# Nanobody substitutions against a HesB family protein from Coxiellaceae

Target: MTQAETIIEFTKAAYTHIQSLIKKRTEHSFFRLSIKKTGCSGYMYQPEIVENPKENDVLMKTAIGLSVAIDPKCLHMIKGTVVDYVKKDLGQYQLHFNNPNAIGACGCGESFHLKEE

Starting nanobody, numbered sequentially like the target: QVQLVESGGALVQPGGSLRLSCAASGFISNAKYKRWYRQAPGKEREWVAGMISEYDSKSYEDSVKGRFTISRDDARNTVYLQMNSLKPEDTAVYYCNVGFSRSYWGQGTQVTVSS

Predicted complex (target, then binder):
């Protein structure tokens, strides 16, 4: 039996939160992840709930059953990321991206820098 | 506080296999993630493989996919890295990394692949 391989992974807390958002929209929606370059030195995660993935998105289904679409442009940058749902300093909860390939993370977990080749 | 000790590093010929172990002094079943990294001489440490404790979901850096397998034994508080079809470019010190609210690192085990 082939071992299951995933591009990104989710804690139970993140899965529960994301599924609650999906159920409020269209139950067959996807969690979509892409990145946006911020100036010259960094990137920002762009999580969203979408009804239809983009044409070239990489599709995966997590072991717990979440449907995920990943922008192929960011695939190698985010591989191995663990998505969590954590309480922040002001008491609010938000998604946190723990990326093993990131050199520096902002305190919010929404942006990162990559190590140069 | 959790202490991690890697073992199993050795000198092997290209095409060979090794199994690395990472023994923990505490329960790793509650960890958010378990990972292996490696650092070759003169290079920065790089991620190799990872898994989530709650289910058998695993991910790998592209150059090791299909050759390396991460696994765990919660009863023994141990994380493993099975390395097959080893290449000279796999030569590095391999580090275990286990994440809770904070992350913990071992001191590393040397793997050398040379003819």
């Amino acid at each position: 039996m082939t071992q299951a391989e995933t591009i990104i992974e989710f804690t139970k807390a993140a899965y529960t939160h994301i599924q609650s958002l999906i159920k409020k929209r269209t139950e067959h929606s996807f969690f979509r992840l892409s990145i946006k370059k911020t100036g010259c030195s960094g990137y920002m995660y762009q999580p969203e709930i979408v009804e239809n993935p983009k044409e070239n998105d990489v599709l995966m289904k997590t072991a717990i059953g979440l449907s995920v679409a990943i922008d192929p442009k960011c695939l190698h940058m985010i591989k191995g990321t663990v998505v969590d749902y954590v309480k922040k300093d002001l008491g609010q909860y938000q998604l946190h991206f723990n990326n093993p390939n990131a050199i520096g993370a902002c305190g919010c977990g929404e942006s990162f820098h990559l190590k140069e080749e | 506080q959790v202490q991690l000790v890697e073992s199993g590093g050795a000198l092997v010929q290209p095409g060979g296999s090794l199994r690395l172990s990472c023994a923990a002094s505490g329960f790793i079943s509650n960890a958010k993630y378990k990972r292996w990294y490696r650092q070759a001489p003169g290079k920065e440490r790089e991620w190799v493989a990872g898994m989530i404790s709650e289910y058998d979901s695993k991910s790998y850096e592209d150059s090791v996919k299909g050759r390396f397998t991460i696994s765990r034994d919660d009863a023994r508080n141990t994380v493993y890295l099975q390395m097959n079809s080893l290449k000279p470019e796999d030569t590095a010190v391999y580090y275990c990394n286990v994440g809770f609210s904070r992350s913990y690192w071992g001191q590393g085990t040397q793997v050398t692949v040379s003819s």

All structures here are models, and every verdict on binding is a computed prediction rather than a measurement.

## I52Y+Y55V+S57K

Problem: In the binder's CDR2, I52 packs against target E9, F10 and V82 and makes a backbone hydrogen bond to E9. Y55 bonds to the target's F10 backbone, and S57 grazes its T6 and E9. How does this mutant compare with the incumbent, the best design so far?

Solution: Predicted binding is far weaker, and the starting design stays. No reliable pose emerges. Tyrosine may crowd position 52 and valine cannot make the side-chain hydrogen bond at 55, but the effects are inseparable.

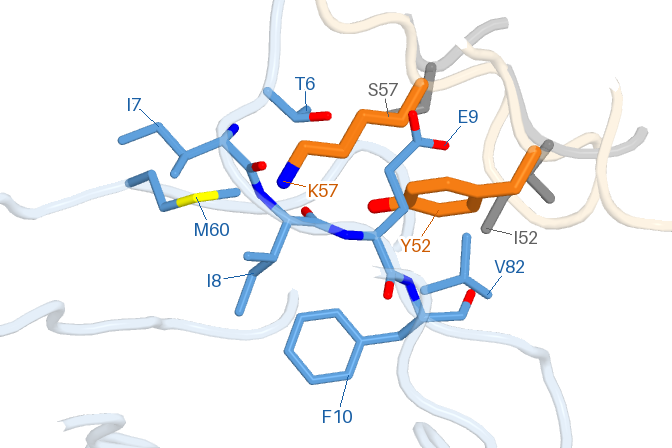
I52Y and S57K overlaid on the earlier pose near target E9, F10 and V82, with old side chains gray, new ones orange and target residues blue. Only one of the repeated predictions is pictured each time, with dashes for its possible hydrogen bonds; the text goes by what most predictions agree on, which may be fewer bonds.

## K32N+E54W

Problem: Binder K32, in CDR1, forms a salt bridge with target D84, while E54, in CDR2, rests against target K12. What happens when both charges go?

Solution: The pair is predicted to be harmless, scoring level with the incumbent, which stays. N32 touches target T11. W54 bonds to the target's F10 backbone and lies against T11, K12, Y15 and I64, while binder Y55 gains a bond to target E9. These gains may offset the lost salt bridge.

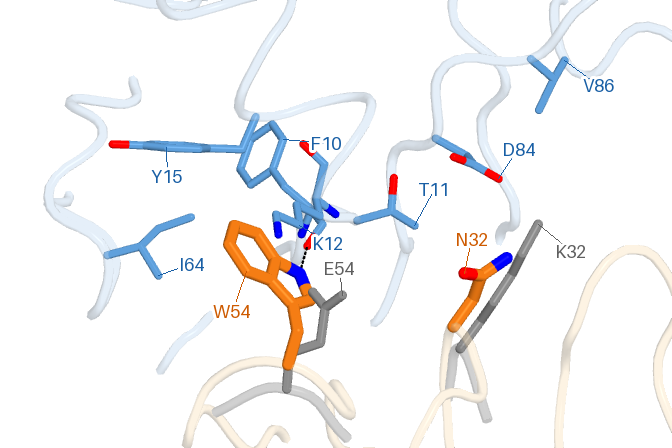
E54W and K32N with target F10, T11, K12, Y15, I64 and D84.

## I52N+S57N

Problem: Binder I52 sits against target E9, F10 and V82, and S57 lies at the edge of T6 and E9. Does asparagine suit these positions?

Solution: The mutant scores far below the incumbent and is dropped, with no dependable pose. A polar amide is plausibly a poor partner for the target's nonpolar V82, although N57 could also contribute.

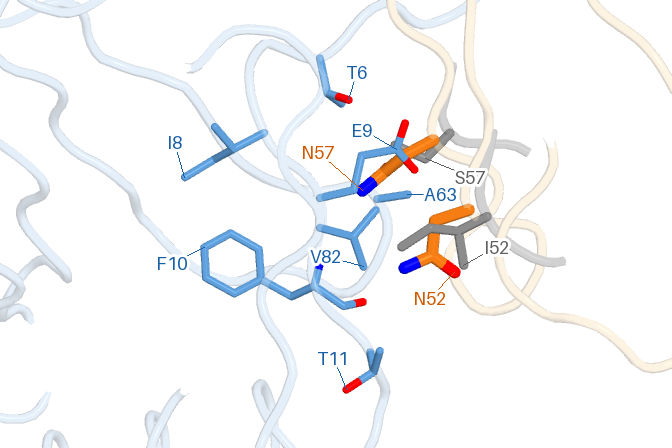
I52N and S57N overlaid on the earlier pose near target E9, F10 and V82.

## M51P+Y55F

Problem: Binder M51, in CDR2, only brushes target E9, while Y55 hydrogen-bonds to the target's F10 backbone. What do proline and phenylalanine do here?

Solution: Together they are predicted to be very harmful, so the incumbent stands. The model finds no convincing complex. Phenylalanine lacks tyrosine's hydrogen-bonding hydroxyl, and proline may distort the start of the loop.

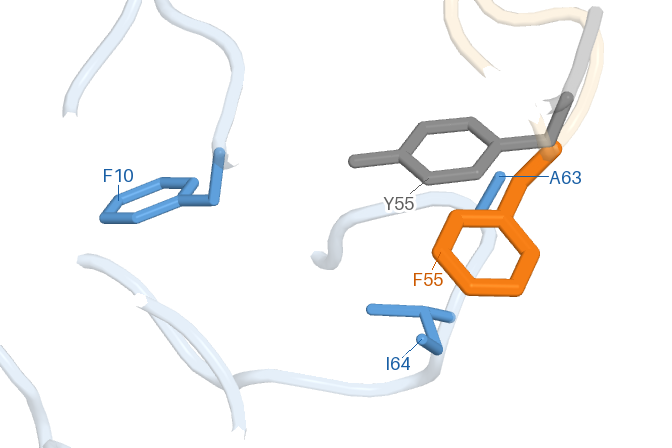
Y55F overlaid on the earlier pose near target F10, A63 and I64.

## R35K+K58R

Problem: Binder R35, in CDR1, bonds to the backbones of target G80 and N98 and to the N98 side chain, and packs against P100. K58, in CDR2, skims target T6 and E9. Are these basic residues interchangeable?

Solution: The mutant is predicted to bind much more weakly and is discarded. Its pose is uncertain. R35K is the likelier cause, since lysine keeps the charge but lacks the broad guanidinium group that reaches several acceptors at once.

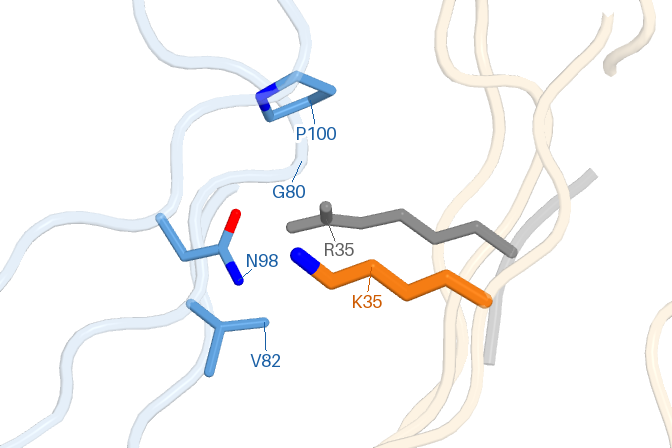
R35K with target G80, V82, N98 and P100.

## G50Y+S57K+S59L

Problem: Around the binder's CDR2, G50 and S57 lightly touch target E9, with S57 also near T6, while S59 hydrogen-bonds to E9. What follows from enlarging all three?

Solution: The set is predicted to weaken binding sharply, leaving the incumbent in place. No trustworthy pose results. Leucine cannot replace serine's side-chain bond, and the added bulk may not fit along this target loop.

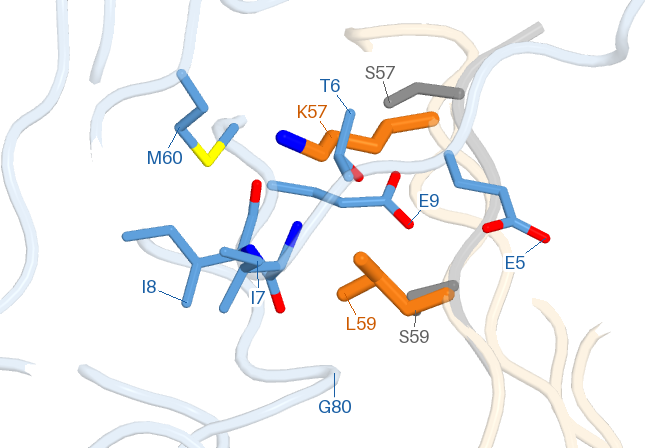
S59L and S57K overlaid on the earlier pose near target T6, I7, I8 and E9.

## Y33F+I52V+K58R

Problem: Binder Y33, in CDR1, lies on target V82 and N98. I52 contacts target E9, F10 and V82, and K58 grazes T6 and E9. How do three conservative substitutions fare?

Solution: Predicted binding is essentially unchanged, and the incumbent is kept. F33 retains the ring's contacts, suggesting that the hydroxyl is dispensable. V52 still meets target E9 and V82 but loses F10 and the backbone bond, while R58 stays peripheral.

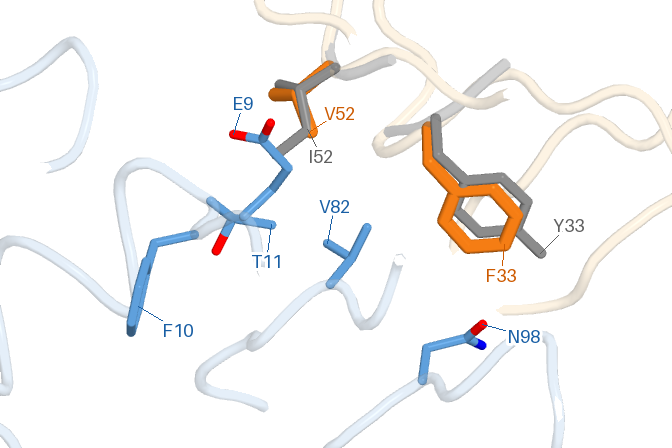
I52V and Y33F with target E9, F10, V82 and N98.

## Y33F+I52V+Y55T

Problem: Binder Y33 covers target V82 and N98, I52 meets E9, F10 and V82, and Y55 bonds to the F10 backbone. What if the same substitutions at 33 and 52 accompany threonine at 55?

Solution: This mutant scores above the incumbent and replaces it. F33 keeps its contacts, and V52 packs against target E9 and V82 with the backbone bond to E9 intact. T55 preserves the bond to target F10 and adds packing against I64. Comparison with the previous mutant points to T55, whose compact hydroxyl-bearing side chain may fit better, although position 58 also differs.

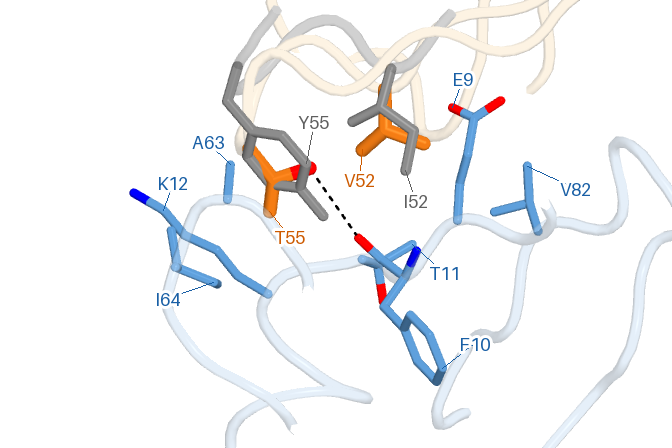
I52V and Y55T with target E9, F10, I64 and V82.

## K58R+G99Y

Problem: Binder K58 makes only glancing contact with target T6 and E9, and G99, in CDR3, has no steady partner. Do larger side chains matter here?

Solution: The pair is predicted to strengthen binding, and both substitutions are carried forward. R58 still only skims target T6 and E9, and Y99 just reaches H96 and N98. Such faint contacts do not explain the gain.

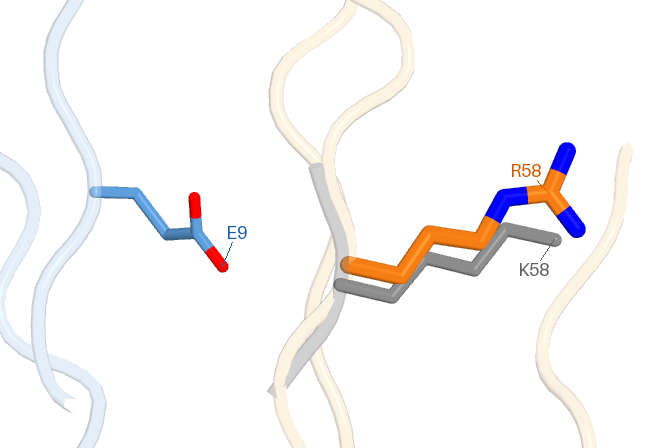
K58R beside target E9.

## F33N+S57H

Problem: In the incumbent, binder F33 packs against target V82 and N98, and S57 hydrogen-bonds to target E9. How do asparagine and histidine compare?

Solution: Predicted binding is much weaker, so neither is adopted. The binder has no well-defined placement. Asparagine may be too polar for target V82, or histidine too large beside E9.

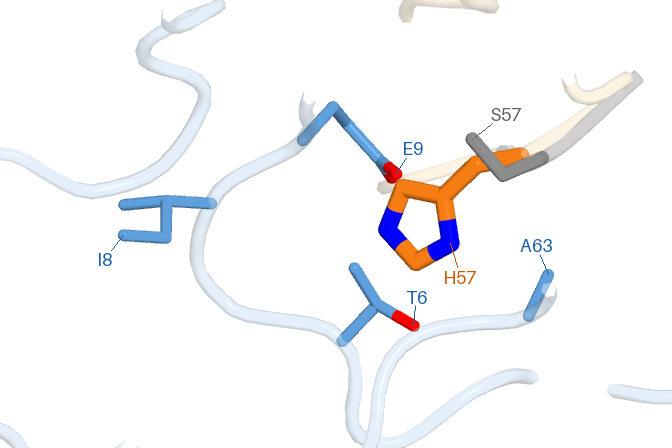
S57H overlaid on the earlier pose near target T6, I8, E9 and A63.

## F33H+S57T+R58K

Problem: Binder F33 rests on target V82 and N98, S57 bonds to E9, and R58 brushes T6 and E9. What is the effect of keeping a ring, a hydroxyl and a positive charge in different forms?

Solution: The mutant falls far below the incumbent in predicted binding and is set aside, with no credible pose. Histidine's polarity or threonine's extra methyl could be responsible, and R58K also undoes part of a helpful pair.

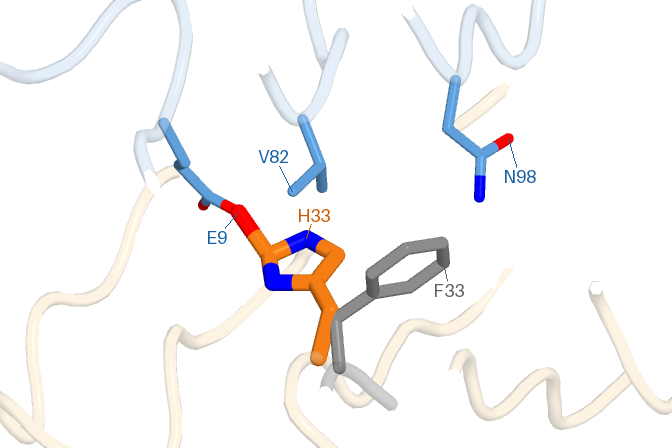
F33H with target E9, V82 and N98.

## F33V+T55N+Y99F

Problem: Binder F33 contacts target V82 and N98, T55 packs against I64, and Y99 lightly touches H96 and N98. What do these three substitutions bring?

Solution: They are predicted to be strongly harmful, and the incumbent remains. The pose is unresolved. Asparagine lacks threonine's methyl for packing against target I64, but the changes at 33 and 99 may matter as much.

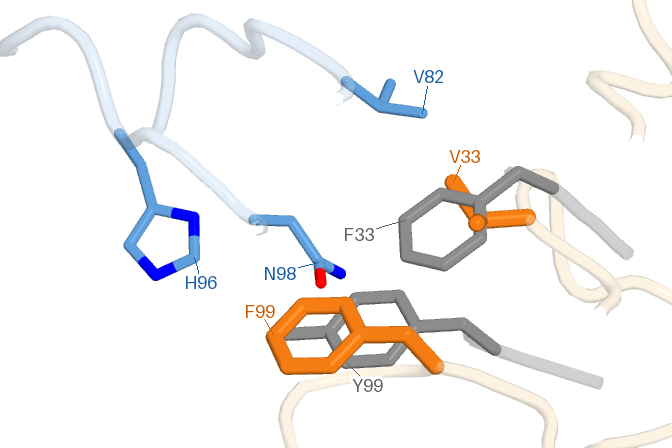
F33V and Y99F with target V82, H96 and N98.

## F33L+S59W

Problem: Binder F33 lies against target V82 and N98, while S59 packs against target E9 and bonds to it through both backbone and side chain. How do leucine and tryptophan fare?

Solution: This mutant is predicted to bind far more weakly and is not kept. No reliable complex forms in the model. Leucine stays nonpolar, so suspicion falls more on bulky tryptophan crowding target E9, though neither is tested alone.

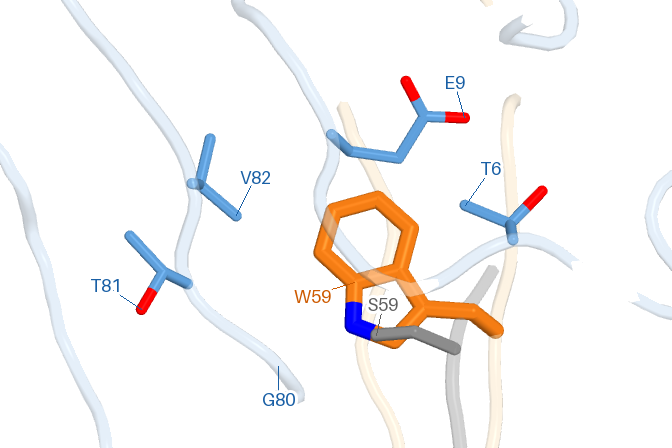
S59W with target T6, E9, G80, T81 and V82.

## E54D+S57G

Problem: Binder E54 now only grazes target K12, and S57 hydrogen-bonds to target E9. What comes of shortening both?

Solution: The pair is predicted to be helpful, and the mutant becomes the incumbent. D54 packs against target T11 and K12 and bonds to the K12 backbone, while G57 merely skims E9 and A63. Binder V52 and T55 gain contact with target T11, and T55 bonds to the F10 backbone again, although S59 loses its side-chain bond and packing with E9. The smaller residues may let CDR2 settle toward the start of the target's helix.

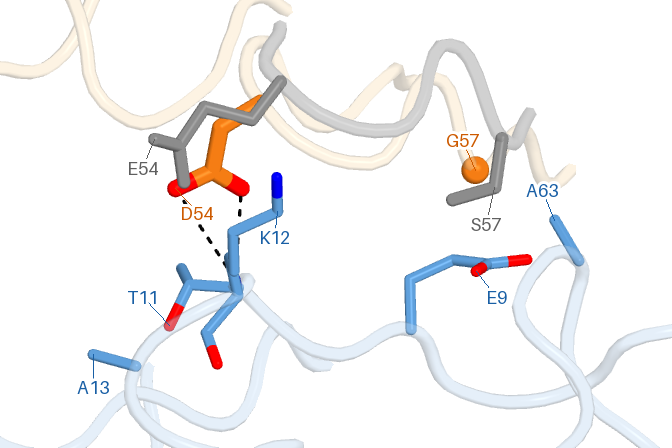
E54D and S57G with target E9, T11, K12, A13 and A63.

## F33Y+V52R+D54S

Problem: Binder F33 meets target V82 and N98, and V52 nestles against E9, T11 and V82. D54 contacts target T11 and K12, including the K12 backbone. What is the net effect of these substitutions?

Solution: The mutant scores far below the incumbent, which is retained, and its pose is unreliable. Tyrosine was accommodated at 33 in the starting design, so likelier causes are a long, charged arginine against target V82 or the loss of aspartate's contacts.

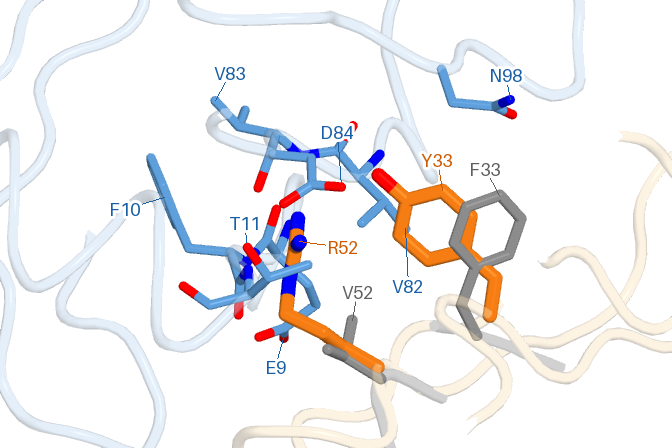
V52R and F33Y overlaid on the earlier pose near target E9, T11, V82 and N98.

## V52I+G57S

Problem: Binder V52 packs against target E9, T11 and V82, and G57 lightly touches E9 and A63. What happens when both revert to their starting residues?

Solution: Predicted binding is much weaker, so V52 and G57 stay. I52 still contacts target E9 and V82, S57 grazes T6 and E9, and binder S59 regains its bond to E9. However, binder positions 52, 54 and 55 all lose target T11, and T55 loses its bond to F10. Slightly more bulk appears to undo the loop's closer fit.

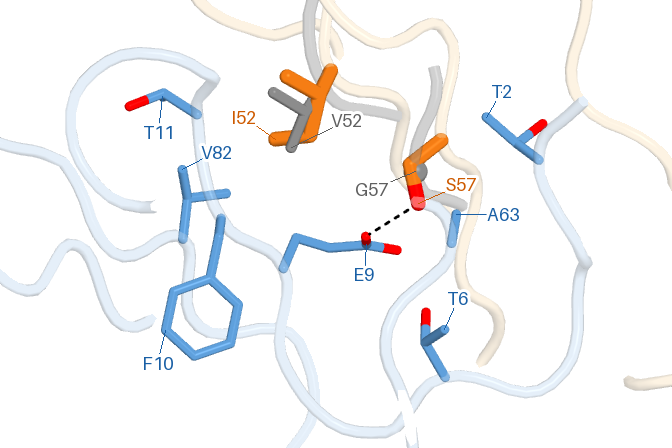
V52I and G57S with target E9, F10, T11, A63 and V82.

## F33A+K34A

Problem: Binder F33 packs against target V82 and N98, while its CDR1 neighbor K34 has no steady target contact. What does alanine do at both?

Solution: The pair is predicted to be harmless but no better, so the incumbent holds. A33 touches only target V82, A34 has no steady partner, and the pose shifts. Binder R35 gains target V82, and framework Y37 and R45 reach target N101. Binder K32 loses packing with target D84, and E44 loses its salt bridge and packing with target K115. The rearrangement may compensate for the missing ring, which cautions against blaming position 33 alone for earlier losses.

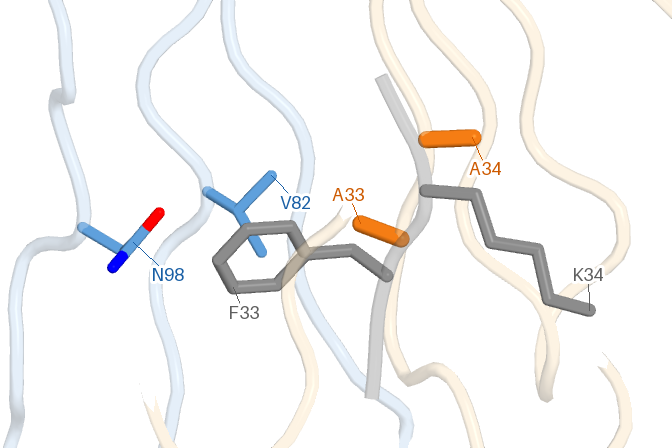
F33A and K34A with target V82 and N98.

## The resulting design

The best design carries Y33F+I52V+E54D+Y55T+S57G+K58R+G99Y. It has a confidently modelled interface and is predicted to bind far more tightly than the start.

Final sequence: QVQLVESGGALVQPGGSLRLSCAASGFISNAKFKRWYRQAPGKEREWVAGMVSDTDGRSYEDSVKGRFTISRDDARNTVYLQMNSLKPEDTAVYYCNVYFSRSYWGQGTQVTVSS

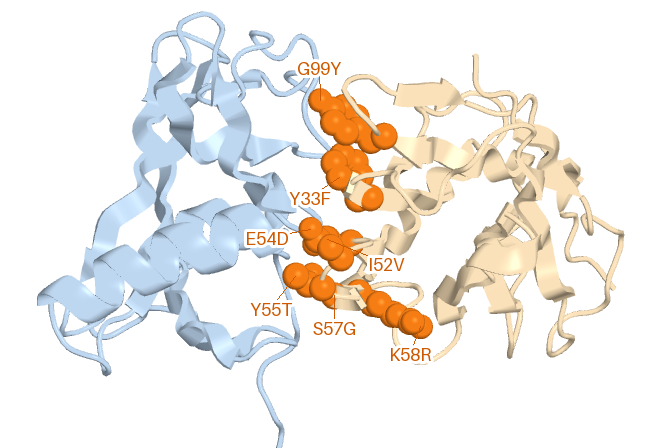
The whole final complex, with the target pale blue, the binder pale orange and side chains that differ from the start as orange spheres.

## What this target wants

The predictions favor a compact CDR2 along target E9 to K12. That means a small nonpolar valine at binder 52 against target E9, T11 and V82, aspartate at 54 by the K12 backbone, threonine at 55 meeting F10 and I64, and glycine at 57. Binder R58 adds a backbone bond to target E9 and is favored together with Y99, for unclear reasons.

In CDR1, they favor arginine at 35, bonding to target G80 and N98. Phenylalanine at 33 covers target V82 and N98, though a ring is not indispensable. Framework Y37 and W47 pack around target P100, and binder K32, E44 and D62 form salt bridges with target D84, K115 and K79. Of these five binder positions, only 32 is varied, and it tolerates change alongside E54W.

The predictions disfavor large or polar residues at 52, anything larger than serine at 57, bulk at 50 or 59, proline at 51, lysine at 35 and loss of the hydroxyl at 55. Every mutant combines substitutions, so each of these preferences is an inference.